Engineer: The target is the phosphocarrier protein HPr from Rossellomorea: MRVQKVNICLIRGLSATNTSYFVQRARSFSSHVTLYKEGCCANGKDLMEVLDLDVRFGNHVTVMTEGEDESHAIVALVALLSGS

The starting nanobody, numbered sequentially along its chain, is: QVQLQESGGGLVQAGGSLRLSCTTSGFTSSIRIISWFRQAPGEEREFVGAIRISDGSTYYADSVKGRFTISRDNAKNTFYLQMNSLKTEDTAVYYCAAIALLNPSDPYGPQKSYWGQGTQVTVSS

In silico complex, binder last:
């Protein structure tokens, strides 16, 4: 498994549109994707769970990926969340 | 439905050791990952380490690597965080968390997370 803490640099955070892009990207990997924010957790492949985290600009989010492509998944998803 | 309860926190001097316990109950066969997090006063909750149930593989945050070890008891209902060479910056409330499959027969299917209430660890200089 791979784990990385990310400072959210998306000005709108994970808005409805940005969350849709994140979830679509997460679903492209075979690995499990989990987001942690301040004692809350979401399946990164579940749109409603990620929306319910209420991720905003400047928040810190921990991303966990676990599976065959976990190393590629963590790099791609962290880049999305950090605005790069 | 998974329940988690931490125990074993307390006061310890720098350089000392503590072992935390996370006791799991309920639908424990659904648990895929057990993780430890911590939250220091005025800080956000921070990942400490995790164990994958299927093969016992572990992962640790860089700040605790080589000092902390996650293990599991023979009954497989209790997980431990062994904390060695403790530093004052390790002072925090420690939480265990579980990621569990809604359907254990579908290892890539939907999953849910559960949290314990936390246990305080205080490291004095």
């Amino acid at each position: 498994m791979r784990v990385q803490k990310v400072n959210i640099c998306l000005i709108r955070g994970l808005s409805a549109t940005n969350t849709s892009y994140f979830v679509q990207r997460a679903r492209s990997f075979s690995s499990h994707v989990t987001l942690y924010k301040e004692g809350c957790c979401a399946n990164g492949k579940d749109l409603m769970e990620v929306l319910d985290l209420d991720v905003r600009f400047g928040n810190h989010v921990t991303v966990m990926t676990e599976g065959e492509d976990e190393s590629h998944a963590i790099v791609a998803l962290v880049a999305l969340l950090s605005g790069s | 439905q998974v329940q988690l309860q931490e125990s074993g926190g307390g006061l310890v001097q720098a350089g000392g050791s503590l072992r935390l316990s996370c006791t799991t109950s309920g639908f424990t066969s659904s648990i895929r990952i057990i993780s430890w997090f911590r939250q220091a006063p005025g800080e956000e909750r921070e990942f400490v380490g995790a164990i994958r149930i299927s093969d016992g593989s572990t992962y640790y945050a860089d700040s605790v690597k080589g000092r902390f070890t996650i293990s599991r008891d023979n009954a497989k209902n209790t997980f431990y965080l062994q904390m060695n060479s403790l530093k004052t910056e390790d002072t925090a409330v420690y939480y265990c968390a579980a990621i569990a499959l809604l359907n254990p027969s579908d290892p890539y299917g939907p999953q849910k997370s559960y949290w314990g209430q936390g246990t305080q660890v205080t490291v004095s200089s």

Analyst: Every structure and binding outcome discussed here is a computational prediction, not a measurement.

Engineer: Rate the binder mutations I33V/A50L/I51M as positive, negative, or null for affinity.

Analyst: Strongly negative, the predictions say. Originally, binder A50 rests against target M1, while I33 and I51 only graze the target. The variant has no reliable pose. Leucine may be too bulky at 50, but its effect is not isolated.

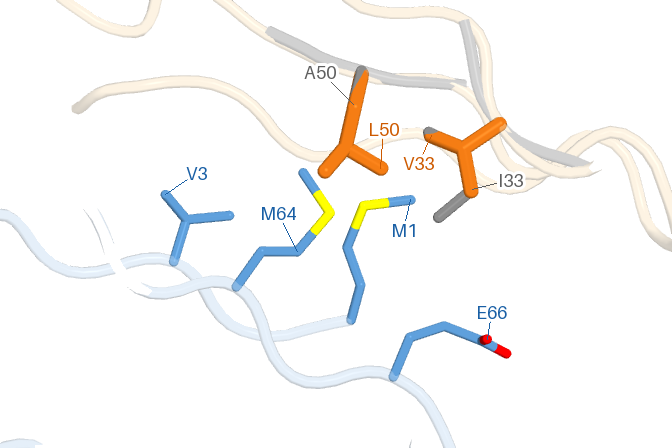
A50L and I33V overlaid on the earlier pose near target M1, V3, M64 and E66, with old side chains gray, new ones orange and target residues blue. These views use one predicted model apiece and draw its polar contacts as dashes; the description keeps to bonds found in a majority of the models.

Engineer: How is the thermodynamic favourability of binding affected by R32N/I51Y/R52N?

Analyst: It is predicted to fall steeply. Binder R32 in CDR1 and R52 in CDR2 start out forming salt bridges with target E66. Short, neutral asparagines cannot supply that charge pairing, which may be why no convincing complex emerges.

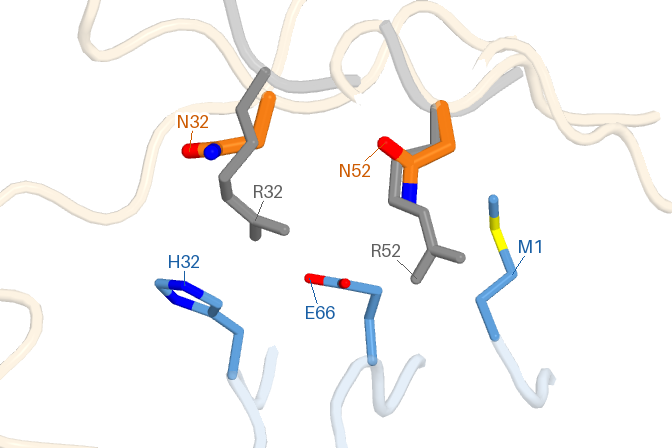
R52N and R32N overlaid on the earlier pose near target M1, H32 and E66.

Engineer: In which direction does A50D/S57W/Q111H push binding?

Analyst: Far downward in the model, leaving no dependable pose. Binder Q111 in CDR3 originally hydrogen-bonds to target H32 and T34, a geometry histidine may not reproduce. The other mutations add charge and bulk near the target's nonpolar M1, so they could contribute too.

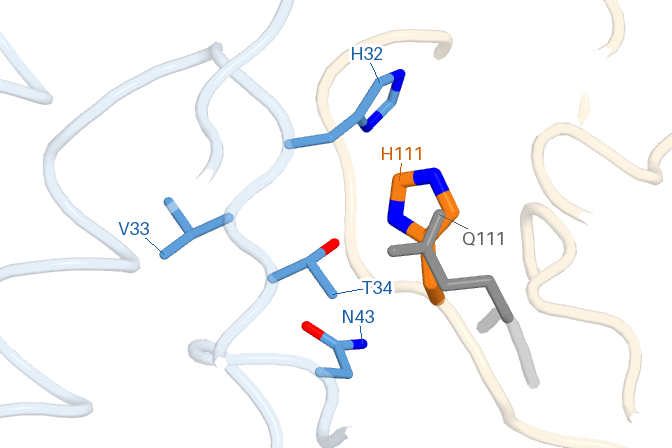
Q111H with target H32, V33, T34 and N43.

Engineer: Does I99L/A100S/P110S favour binding or disfavour it?

Analyst: It favours binding, as modelled, and this becomes the parent sequence. In CDR3, L99 keeps isoleucine's contact with target T34, position 100 still has no lasting contact, and S110 now brushes target N43 and E49. Binder I33, L101 and Y108 gain packing against target M64, H32 and R27, respectively. The loop may settle better, though no single mutation can take the credit.

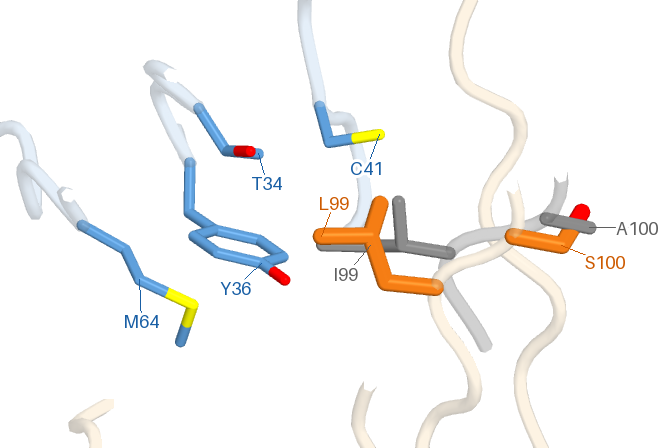
I99L and A100S with target T34, Y36, C41 and M64.

Engineer: Is P107N/Y108D positive, negative, or null for affinity?

Analyst: Negative, by prediction. Binder Y108 lies against target R27 and K45 in the parent sequence, but neither new residue holds a contact. Binder R52 gains a salt bridge to target E70, while binder E44 leaves target H60. Opposite charge alone seems a poor substitute for a ring along those long basic side chains.

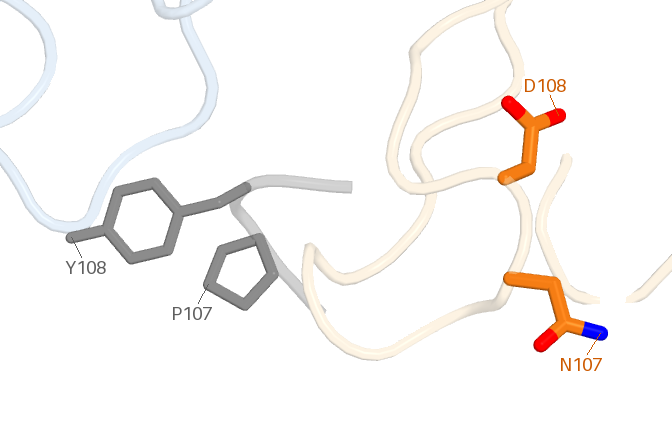
Y108D and P107N, with the old binder overlaid on the new pose and no target residue close enough to draw.

Engineer: What does R32Y/S100A do to the favourability of binding?

Analyst: Computed favourability drops sharply. Binder Y32 still meets target H32, but a hydrogen bond replaces the salt bridge to target E66. Position 100 remains without steady contact. Binder I33, L99 and Y108 lose packing on target M64, T34 and R27, suggesting a wider disturbance of the fit.

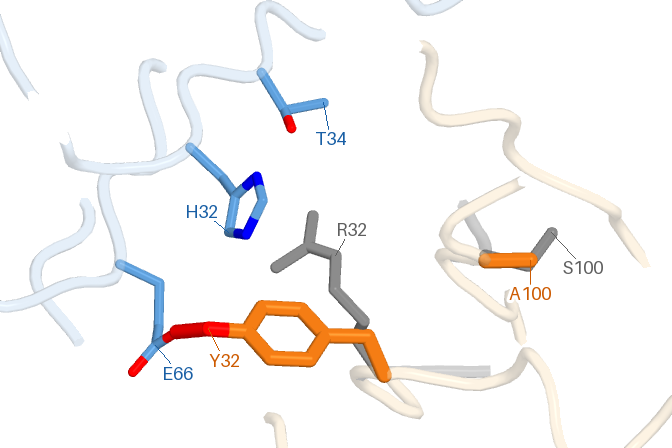
R32Y and S100A with target H32, T34 and E66.

Engineer: Which way does S100A/L101Y push binding?

Analyst: Upward, in the predictions, making this the new parent sequence. Binder Y101 keeps leucine's packing on target H32 and adds a hydrogen bond to target E66, while binder R32 gives up both partners. Binder R52 gains a salt bridge to target E70, and Y108 a hydrogen bond to the target's R27 backbone. Tyrosine's ring and hydroxyl plausibly suit this spot, although restoring A100 could help indirectly.

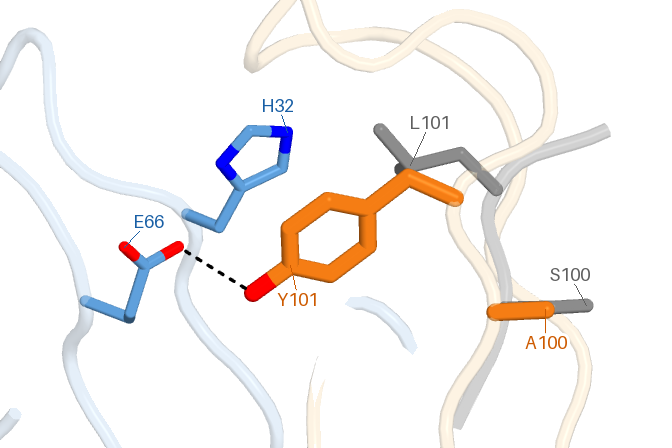
L101Y and S100A with target H32 and E66.

Engineer: Is binding favoured or disfavoured by L99D/Q111M?

Analyst: Heavily disfavoured in the model, with no trustworthy pose. In the parent sequence, binder L99 sits against target T34, and Q111 hydrogen-bonds to target T34 and the V33 backbone. Making the nonpolar residue charged and the polar one nonpolar probably mismatches this strand.

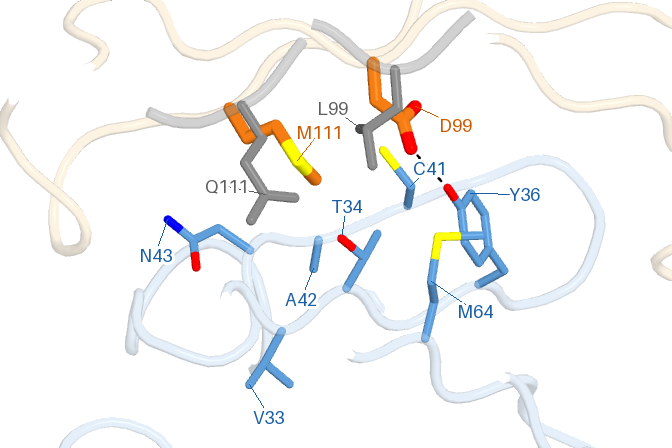
Q111M and L99D with target V33, T34, Y36, C41, A42, N43 and M64.

Engineer: How would you rate I33G/Y59R for affinity?

Analyst: Very negative, as computed, and the binder's placement is uncertain. Its I33 normally nestles against target M1, M64 and E66, which glycine has no side chain to do. Its Y59 covers target R2 and V3 and hydrogen-bonds to the V3 backbone. An arginine there might be repelled by R2.

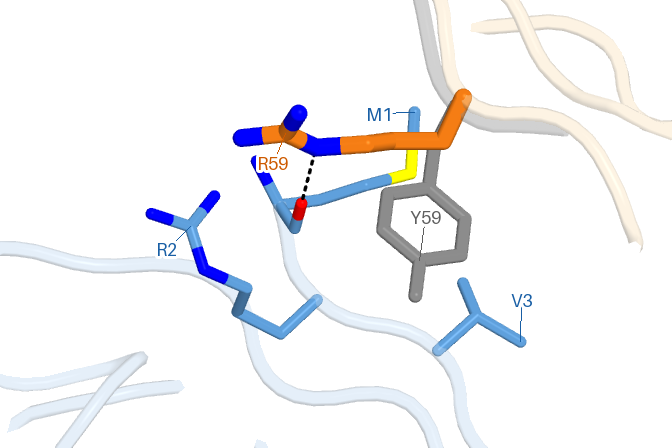
Y59R with target M1, R2 and V3.

Engineer: How does the favourability of binding respond to Y101L/Q111M?

Analyst: It is expected to go down a long way. Binder L101 only skims target H32 and cannot hydrogen-bond to E66. Binder M111 trades its hydrogen bonds with target V33 and T34 for packing on H32, and binder Y108 loses its hold too. Nonpolar contact apparently cannot replace this polar network.

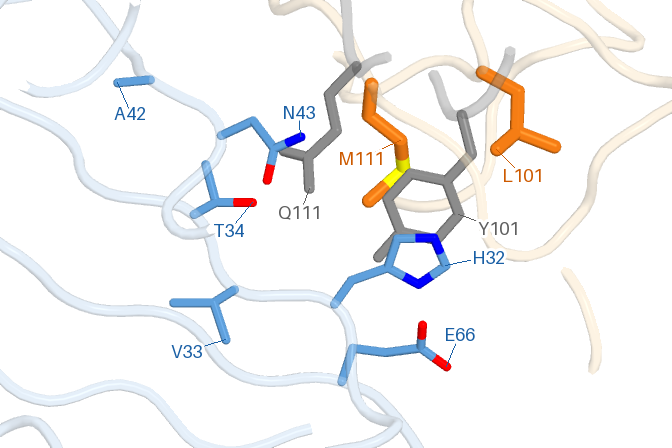
Q111M and Y101L with target H32, V33, T34, A42, N43 and E66.

Engineer: Where does S57I/Y59G/Y108M push binding?

Analyst: Steeply downward, the model indicates. Binder position 57 still just grazes target M1, G59 loses target R2 and V3, and M108 moves from target R27 and K45 to H32. Removing the tyrosines, which supply both broad packing and hydrogen bonds, is a plausible cause.

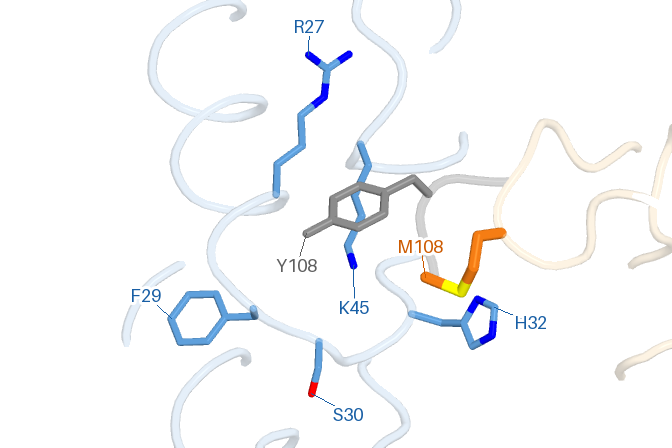
Y108M with target R27, F29, S30, H32 and K45.

Engineer: Does I33Y/P107G/Y108F work for binding or against it?

Analyst: Strongly against, by prediction. Binder Y33 keeps target M1 and E66 but loses M64. G107 exchanges proline's packing on target S30 and H32 for a backbone hydrogen bond to N43. F108 stays against target R27 and K45 but loses the hydrogen bond. Binder R52 also parts from target E70, so the blame cannot be narrowed down.

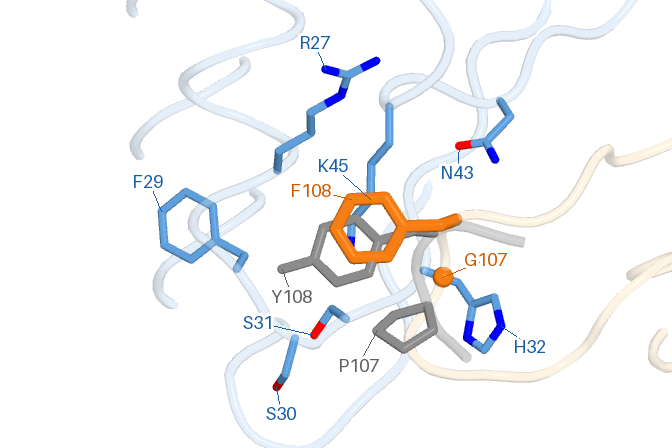
Y108F and P107G with target R27, F29, S30, S31, H32, N43 and K45.

Engineer: Rate S110Q/S113T for affinity: positive, negative, or null?

Analyst: Markedly negative in the predictions, without a credible pose. In the parent sequence, binder S110 lightly touches target N43, and S113 sits against target C41. Larger side chains might crowd these sites, but such modest contacts do not explain so large a loss.

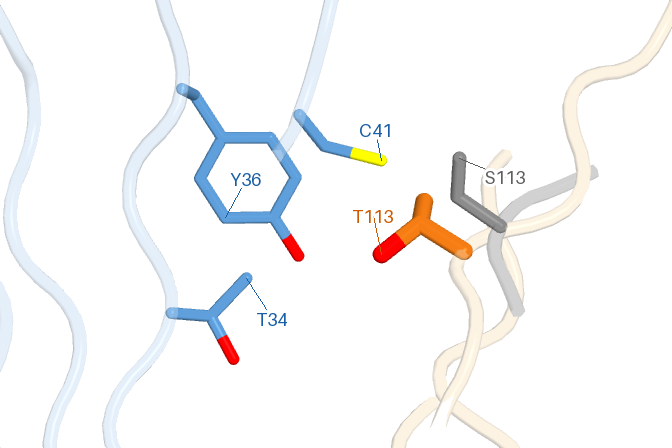
S113T with target T34, Y36 and C41.

Engineer: How does D106Y/Q111S affect the thermodynamics of binding?

Analyst: Modelled binding becomes much less favourable. Binder position 106 loses a glancing contact with target H32. S111 seems too short to reach glutamine's partners, target V33, T34 and N43. The hydrogen bond from binder Y101 to target E66 also disappears.

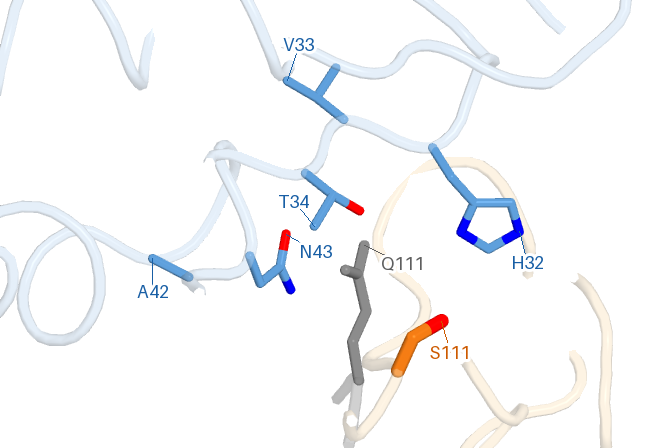
Q111S with target H32, V33, T34, A42 and N43.

Engineer: In which direction does Y101L/N103D move binding?

Analyst: Sharply downward, as computed. Binder Y101's contacts with target H32 and E66 vanish, as does N103's faint touch on H32. Binder R32 resumes its contacts with target H32 and E66, apparently without compensating, and binder Y108 lets go of target R27.

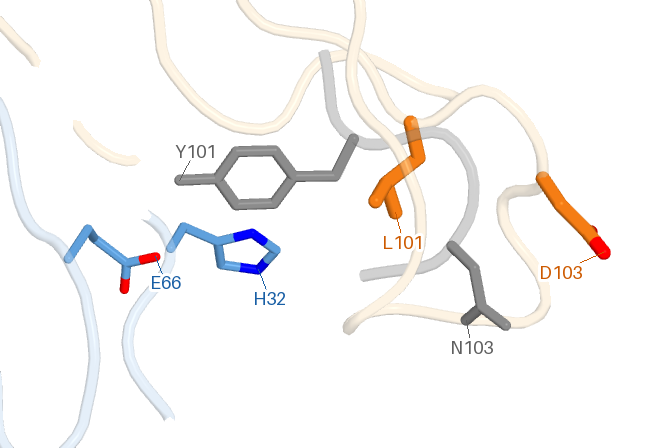
Y101L and N103D with target H32 and E66.

Engineer: Does Y101R/S110P favour binding or disfavour it?

Analyst: It is predicted to disfavour it greatly. Arginine could in principle pair with target E66, as tyrosine's hydroxyl can, yet neither new residue keeps a target contact. Binder Y108 also loses target R27 and K45. Removing the ring, stiffening the backbone with proline, or both may reshape CDR3.

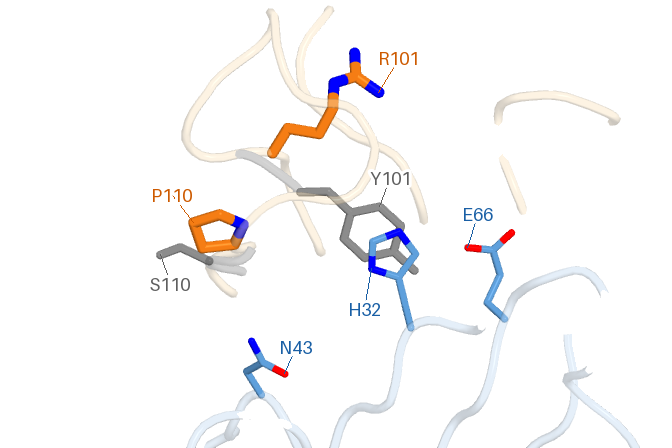
Y101R and S110P with target H32, N43 and E66.

Engineer: Which design comes out best overall?

Analyst: The one carrying I99L/L101Y/P110S, with position 100 back at alanine. It is predicted to bind far better than the start, with moderate confidence in its interface: QVQLQESGGGLVQAGGSLRLSCTTSGFTSSIRIISWFRQAPGEEREFVGAIRISDGSTYYADSVKGRFTISRDNAKNTFYLQMNSLKTEDTAVYYCAALAYLNPSDPYGSQKSYWGQGTQVTVSS

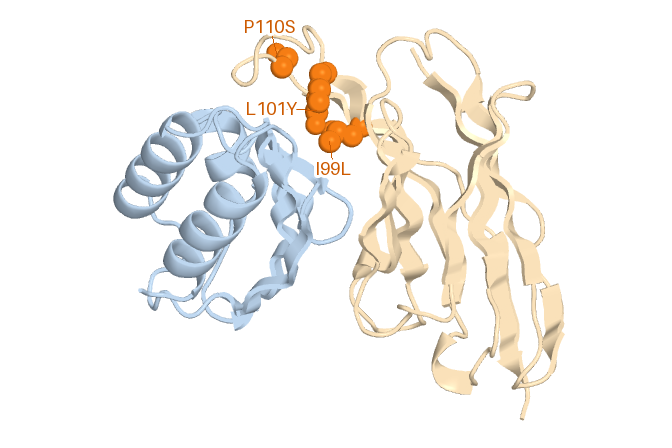
The whole final complex, with the target pale blue, the binder pale orange and side chains that differ from the start as orange spheres.

Engineer: What does this target want from a binder?

Analyst: The predictions favour a CDR3 that combines packing with hydrogen bonds: tyrosine at 101 for target H32 and E66, tyrosine at 108 for target R27 and K45, and glutamine at 111 for target V33, T34 and N43. Leucine at 99, proline at 107 and small serines at 110 and 113 accompany them.

Elsewhere, they favour nonpolar I33 and small A50 by target M1, positive R52 by target E66 and E70, and aromatic Y59 along target R2 and V3. The binder's framework residues F37, E44, R45, F47 and W115 also make contact, but no variant tests them.

They argue against stripping those tyrosines, replacing Q111, putting aspartate at packing positions, or enlarging residues 50 and 113. Since every variant combines mutations, each single-position preference remains an inference.